# Variants of a minibinder against a Clostridium CCA-adding enzyme

The target is the CCA-adding enzyme from Clostridium.

Target sequence: MNFDHQKRITLLSDIKFILGKLDSRNQQPLIDTLIECAEILENSSKELEPSINTIISKIEKCILENEIKNAPNEISDLIKSCTAFLPN

Starting binder sequence: MSEREEEKRNAINFLRSEFSYLISELKKTKEAGEVSAEEAKAYAEYEYDRFERKALRVASPEDEDVRELLPFMAALVAAI

A model of the two together, with the target as the first chain:
Amino acid sequence: MNFDHQKRITLLSDIKFILGKLDSRNQQPLIDTLIECAEILENSSKELEPSINTIISKIEKCILENEIKNAPNEISDLIKSCTAFLPN
Amino acid sequence: MSEREEEKRNAINFLRSEFSYLISELKKTKEAGEVSAEEAKAYAEYEYDRFERKALRVASPEDEDVRELLPFMAALVAAI
């Protein structure tokens, strides 16, 4: 869809907003993961859909492996946006 | 200014800057003919709702920074 540039900006903005809210003393694995996700989105040579799928996988893996039980609501919102931006 | 108030102010300033950038880039995409004016308006309204929700998670609707932010973003959407 012609909105891929805007969707990248939206997702990057969401990630940066979450990063500004996280506490490095308690949430470093999630911080590290989101930085990686931002770097993926900033690489404009990659197509949006594979980038989104990678981002979803990295976040879900981070939550599972680190046994994160109370991820901030903003993470859930980010995943919803990612899912909404995937074509059907 | 307290640490919490500064964090809130910084979050609101971030939202203002990011929304402005997003709308500016959306205007370029519309002007290049890559999306219709109607599609661009719908996307801007979608983003307004999302940014409003983010602002209200960091501050109350009565907060002066929020009350300044929301009309600012609404004006940008109206100009699309």

All structures and changes in binding described here are computed predictions, not measurements.

## 1. L15→Y/Y43→D

Binder L15, in helix 1, rests against target F17. Binder Y43, in helix 2, contacts target F3 and Q6 and hydrogen-bonds to target T10. The mutant is predicted to bind much worse than the start and has no reliable pose. Replacing an aromatic ring with a short acid beside target F3 is a likely cost, though neither edit is isolated.

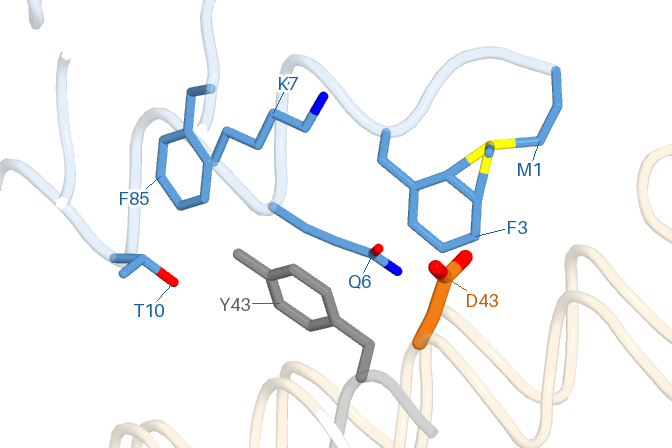
Y43→D near target M1, F3, Q6, K7, T10 and F85, with the old side chain gray, the new one orange and target residues blue. Only one of the repeated predictions is pictured each time, with dashes for its possible hydrogen bonds; the description keeps to bonds found in a majority of the models.

## 2. L15→A/R50→T

Binder L15 touches target F17, while binder R50, in helix 2, forms a salt bridge with target D14 and a hydrogen bond with target S81. Predicted binding is greatly reduced relative to the start. The mutant cannot be placed with confidence; both new side chains may be too short to reach those partners.

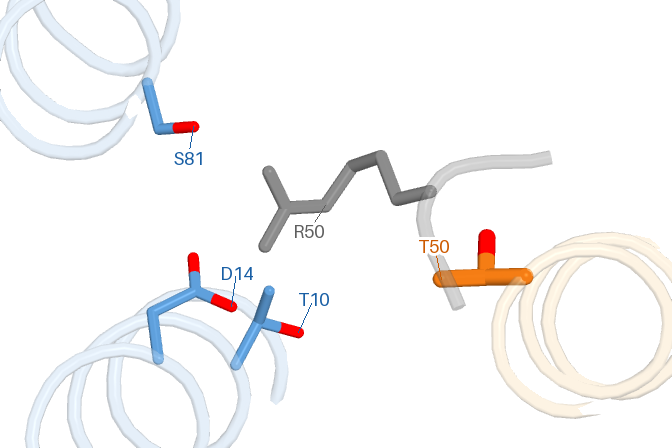
R50→T beside target T10, D14 and S81.

## 3. N13→E/E25→H

In binder helix 1, N13 has no lasting target contact, whereas E25 hydrogen-bonds to target H5 and, through its backbone, Q6, and touches target I9. This mutant is predicted to bind better and becomes the running best.

Binder E13 stays off the interface. Binder H25 keeps the same partners and adds packing against target H5. Target Q6 gains hydrogen bonds from the backbone of binder L22 and L26 but loses its bond to binder T29. The ring's packing may help, although the edit at 13 could also contribute.

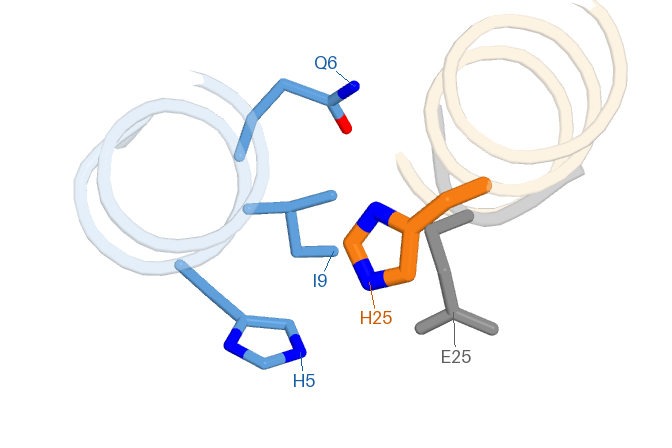
E25→H beside target H5, Q6 and I9.

## 4. T29→Q/A40→V/Y43→Q

Binder T29 grazes target Q6, binder A40 grazes target F3, and binder Y43 engages target F3, Q6 and T10. Together the edits are predicted to destabilize the complex severely, leaving no dependable pose. As in mutant 1, losing the ring at position 43 is a plausible cause.

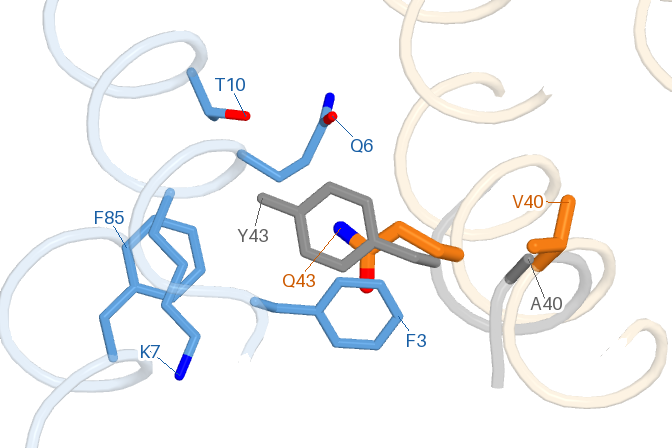
Y43→Q/A40→V near target F3, Q6, K7, T10 and F85.

## 5. H25→E/V35→A

Binder H25 contacts target H5, Q6 and I9, and binder V35, in the loop between helices 1 and 2, leans on target F3. The mutant is predicted to bind more weakly than the running best.

Binder E25 restores the starting hydrogen bonds around target Q6, and binder A35 touches target M1 and F3. Alanine may cover the target's ring less well than valine, but its effect cannot be separated from the reversion.

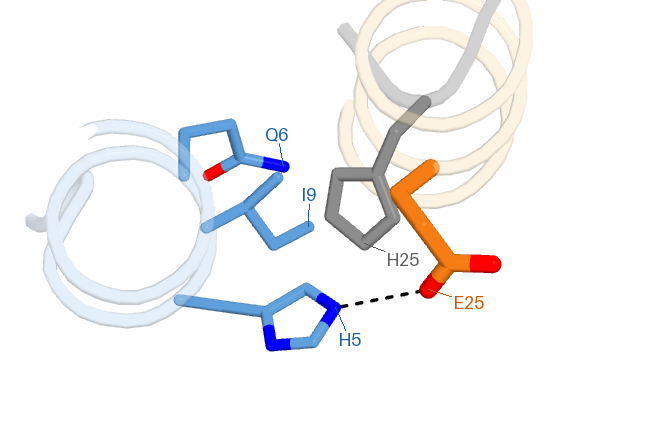
H25→E with target H5, Q6 and I9.

## 6. L22→K/E34→K

Binder L22, in helix 1, lies against target I9 and bonds through its backbone to target Q6. E34, in the binder loop, only brushes target M1 and N2. Predicted binding is sharply reduced, and no trustworthy pose emerges. A charged lysine probably suits the nonpolar surface of target I9 poorly.

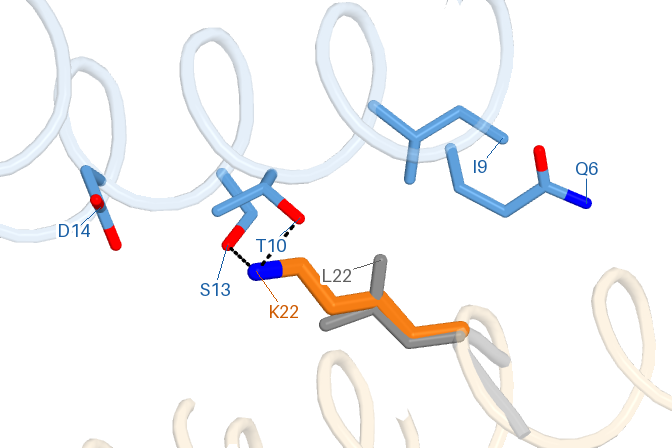
L22→K among target Q6, I9, T10, S13 and D14.

## 7. A40→M/V58→S

In binder helix 2, A40 has marginal contact with target F3, and V58 with target F17. The pair is predicted to bind far worse.

Both new side chains remain peripheral, with binder S58 also skimming target K21. Binder A11 gains contact with target F17, while binder L22 and L26 lose their backbone bonds to target Q6. These small shifts do not explain so large a drop.

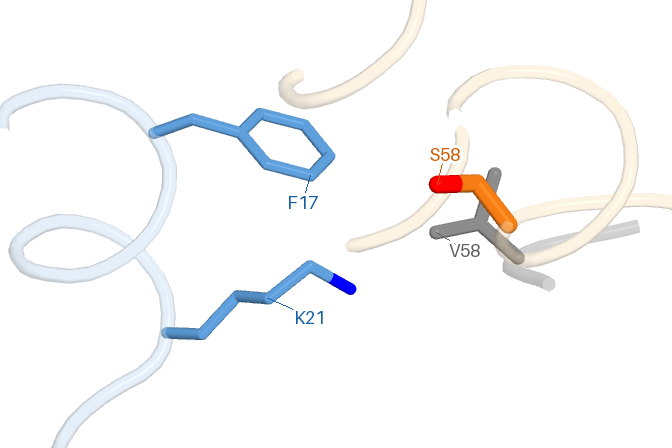
V58→S near target F17 and K21.

## 8. F14→V/E34→R/V35→M

Binder F14, in helix 1, covers target K16 and F17. In the binder loop, E34 skims target M1 and N2, and V35 meets target F3. This combination is predicted to bind much more weakly, with an uncertain pose. Valine probably cannot replace the broad aromatic surface at position 14, though the loop edits may share the cost.

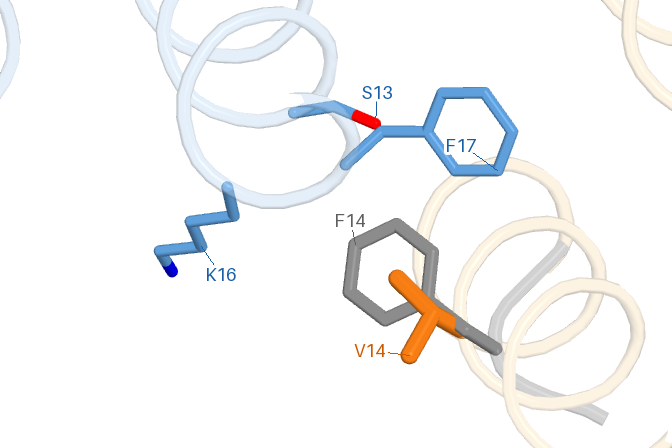
F14→V, overlaid on the earlier design's pose, with target S13, K16 and F17.

## 9. Y43→F/E47→L

Binder Y43 and E47, a turn apart in helix 2, both hydrogen-bond to target T10, and the tyrosine also contacts target F3 and Q6. The edits are predicted to stabilize the complex, and both enter the running best.

Binder F43 sits against target F3, Q6, K7 and F85, while binder L47 and L22 touch target T10. New hydrogen bonds link binder Y46 to target S81 and binder R50 to the backbone of target D77, although binder H25 loses its bond to target H5. Nonpolar packing around target T10 may be more favorable than partly burying a glutamate there.

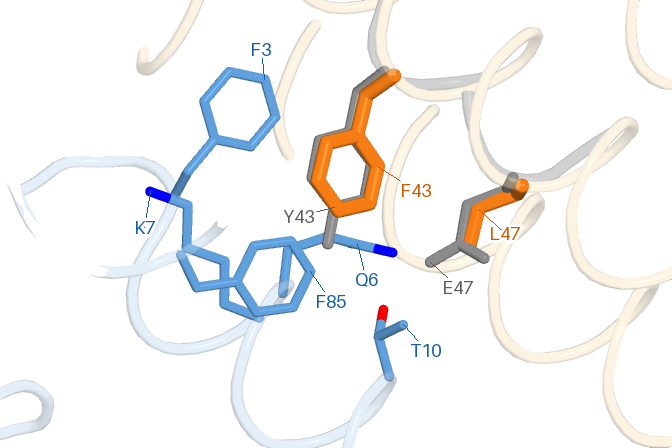
Y43→F/E47→L with target F3, Q6, K7, T10 and F85.

## 10. H25→M/K54→H

Binder H25 touches target H5, Q6 and I9 and hydrogen-bonds to that glutamine. Binder K54, in helix 2, forms a salt bridge with target D14 and lies along target F17. Predicted binding is reduced.

Binder M25 retains only target I9, and binder H54 keeps target F17 but trades the salt bridge for a hydrogen bond. Weaker polar pairing at either site could account for the loss.

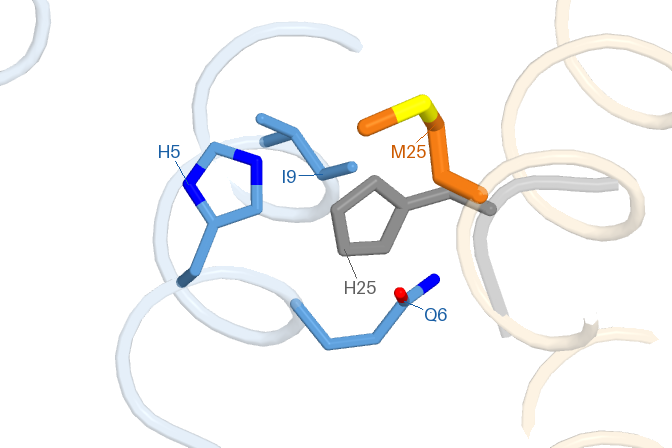
H25→M next to target H5, Q6 and I9.

## 11. A40→Y/R50→H

Binder A40 lies at the edge of target F3, and binder R50 engages target D14, D77 and S81. Predicted binding is essentially unchanged, so the running best stands.

Binder Y40 remains marginal despite its bulk. Binder H50 hydrogen-bonds to target D14 but gives up the other partners. Gains elsewhere, including binder R57 against target E74 and a renewed bond from binder H25 to target H5, may compensate.

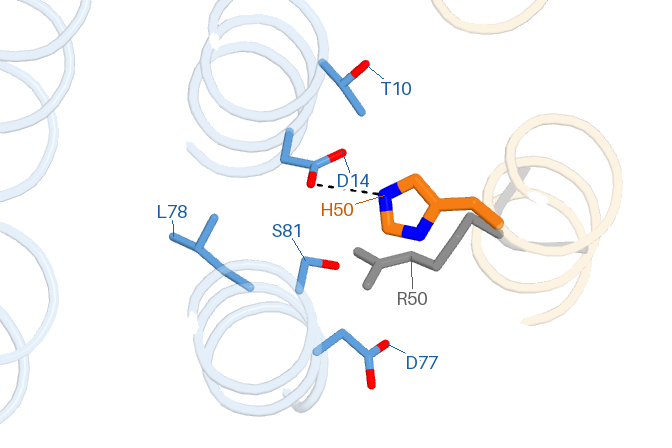
R50→H among target T10, D14, D77, L78 and S81.

## 12. E39→I/F51→D

In binder helix 2, E39 rests on target F3, while F51 scarcely reaches target S13. The mutant is predicted to bind far worse and lacks a reliable pose. The old contacts explain little; an aspartate at 51 might disturb the binder's own hydrophobic packing.

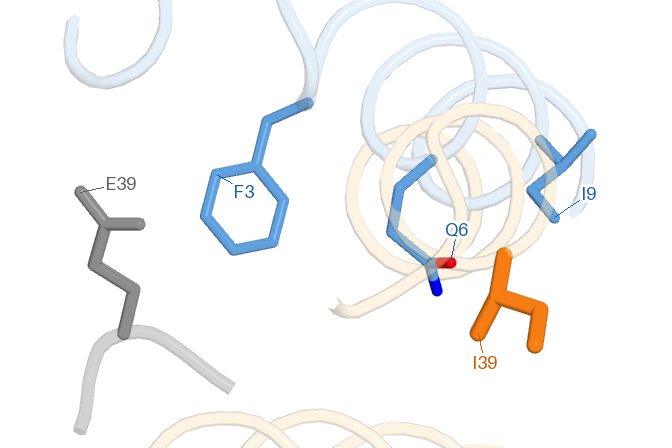
E39→I, superimposed on the earlier design's pose, with target F3, Q6 and I9.

## 13. L22→D/F43→W

Binder L22 contacts target Q6, I9 and T10, and binder F43 fits among target F3, Q6, K7 and F85. These edits are predicted to destabilize the complex greatly, and its geometry is uncertain. Together with mutant 6, this suggests that position 22 tolerates neither charge, although tryptophan may also be too large at 43.

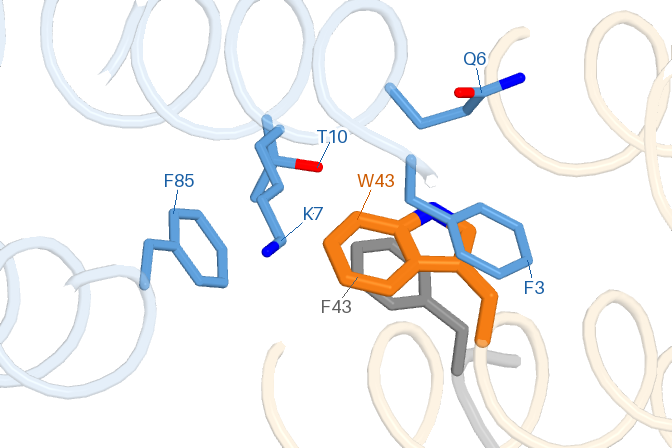
F43→W beside target F3, Q6, K7, T10 and F85.

## 14. A11→Y/E34→H

Binder A11, in helix 1, grazes target F17. Binder E34 now touches target N2 and bonds to it through the backbone. The mutant is predicted to bind worse.

Binder Y11 reaches target G20 and K21, hydrogen-bonding to the glycine's backbone, and binder H34 bonds to target N2. However, binder L26 and E39 both lose their packing with target F3, which may outweigh the additions.

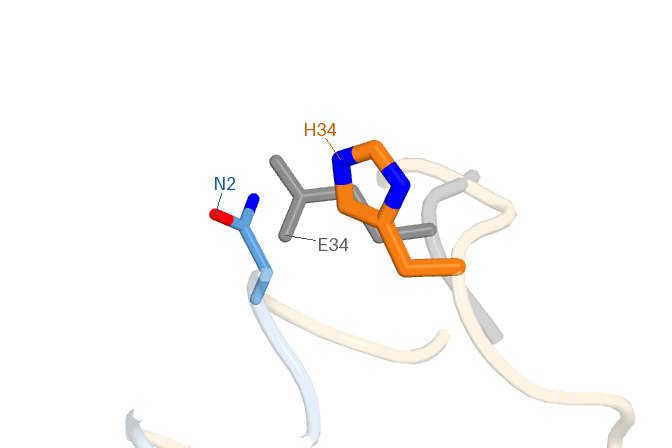
E34→H next to target N2.

## 15. H25→E/F43→Y/R50→K

Binder H25 contacts target H5, Q6 and I9; binder F43 meets target F3, Q6, K7 and F85; and binder R50 engages target D14, D77 and S81. The mutant is predicted to bind more tightly and becomes the running best.

Binder Y43 hydrogen-bonds to target T10 and the backbone of target Q6. Binder K50 keeps the salt bridge to target D14 and the bond to target S81, and adds packing against target T10. Binder E25 bonds to target H5, and binder T29 regains target Q6, while binder L22, L26 and Y46 lose hydrogen bonds. Tyrosine and lysine may together fit better around target T10, but no edit can be credited alone.

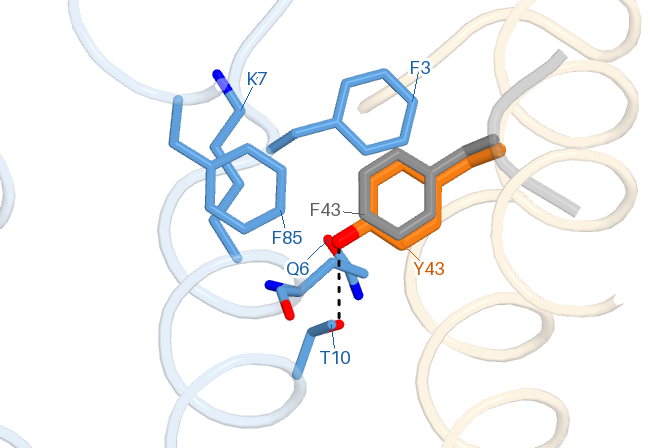
F43→Y among target F3, Q6, K7, T10 and F85.

## 16. Y21→V/L22→Y/K50→T

Binder Y21 and L22 both press on target I9, the leucine also reaching target T10, and binder K50 contacts target T10, D14 and S81. Predicted binding is heavily reduced, with no credible pose. Threonine may again fall short of target D14, and the reshaped helix 1 surface may fit target I9 poorly.

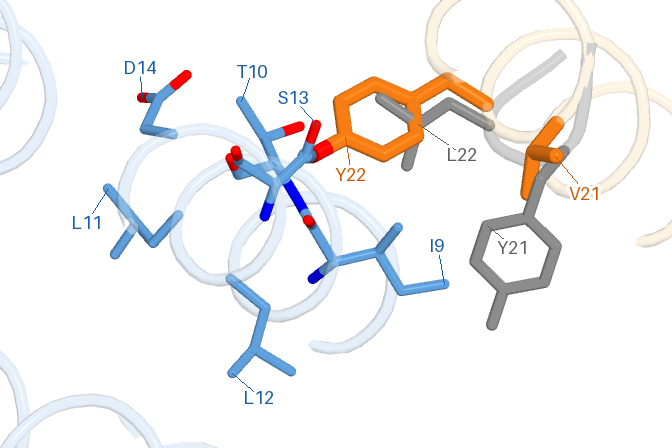
L22→Y/Y21→V near target I9, T10, L11, L12, S13 and D14.

## 17. L15→F/E39→Q

Binder L15 contacts target F17, and binder E39 lies against target M1 and F3. Predicted binding stays about the same, and neither edit is kept.

Binder F15 still meets target F17, and binder Q39 still meets target F3. Target F17 gains binder A11 as a partner but loses binder K54. Both edits appear conservative enough to preserve the main packing.

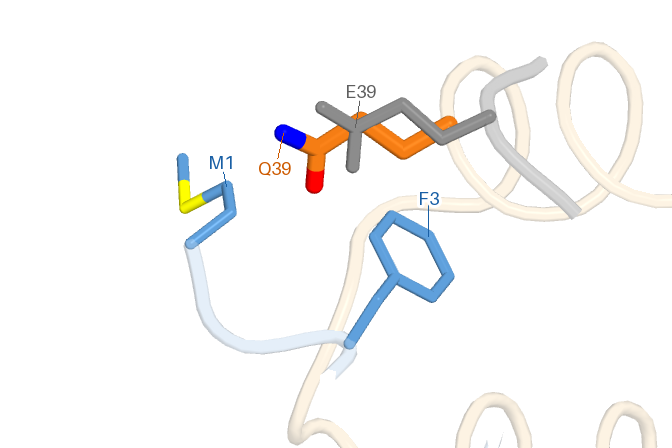
E39→Q with target M1 and F3.

## The best design and what the target favors

Mutant 15 is the best overall and is predicted to bind far better than the start. Because binder positions 25 and 43 revert, its net edits are N13→E/E47→L/R50→K.

Final binder sequence: MSEREEEKRNAIEFLRSEFSYLISELKKTKEAGEVSAEEAKAYAEYLYDKFERKALRVASPEDEDVRELLPFMAALVAAI

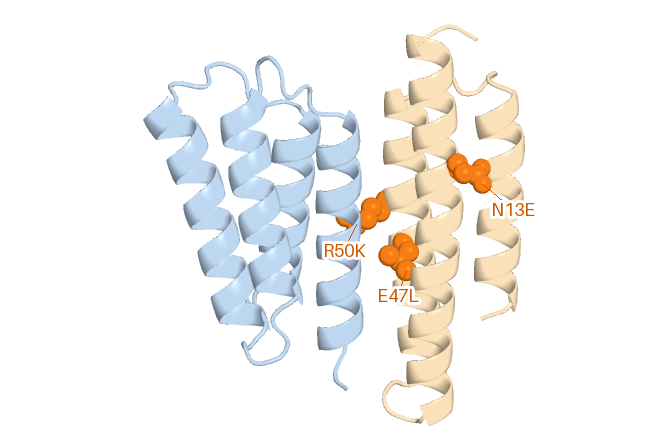
The whole final complex, with the target pale blue, the binder pale orange and side chains that differ from the start as orange spheres.

The predictions favor hydrophobic cover at three sites: binder L26, V35 and Y43 on target F3; binder Y21 and L22 on target I9; and binder F14, with leucine or phenylalanine at 15, on target F17. Binder position 43 does best with tyrosine or phenylalanine, accompanied by leucine at 47.

They also favor basic side chains along helix 2, with binder K50 and K54 pairing with target D14 and binder R57 with target D77. Arginine or histidine can serve at 50. On helix 1, polar binder residues supply hydrogen bonds: E18 to target S13, glutamate or histidine at 25 to target H5 or Q6, and T29 to target Q6.

Since every mutant combines edits, the liabilities are inferred. In the binder, the predictions argue against charge at 22 or 51, small polar residues or tryptophan at 43, threonine at 50 and loss of the ring at 14. They also disfavor peripheral contacts gained at the expense of packing around target F3.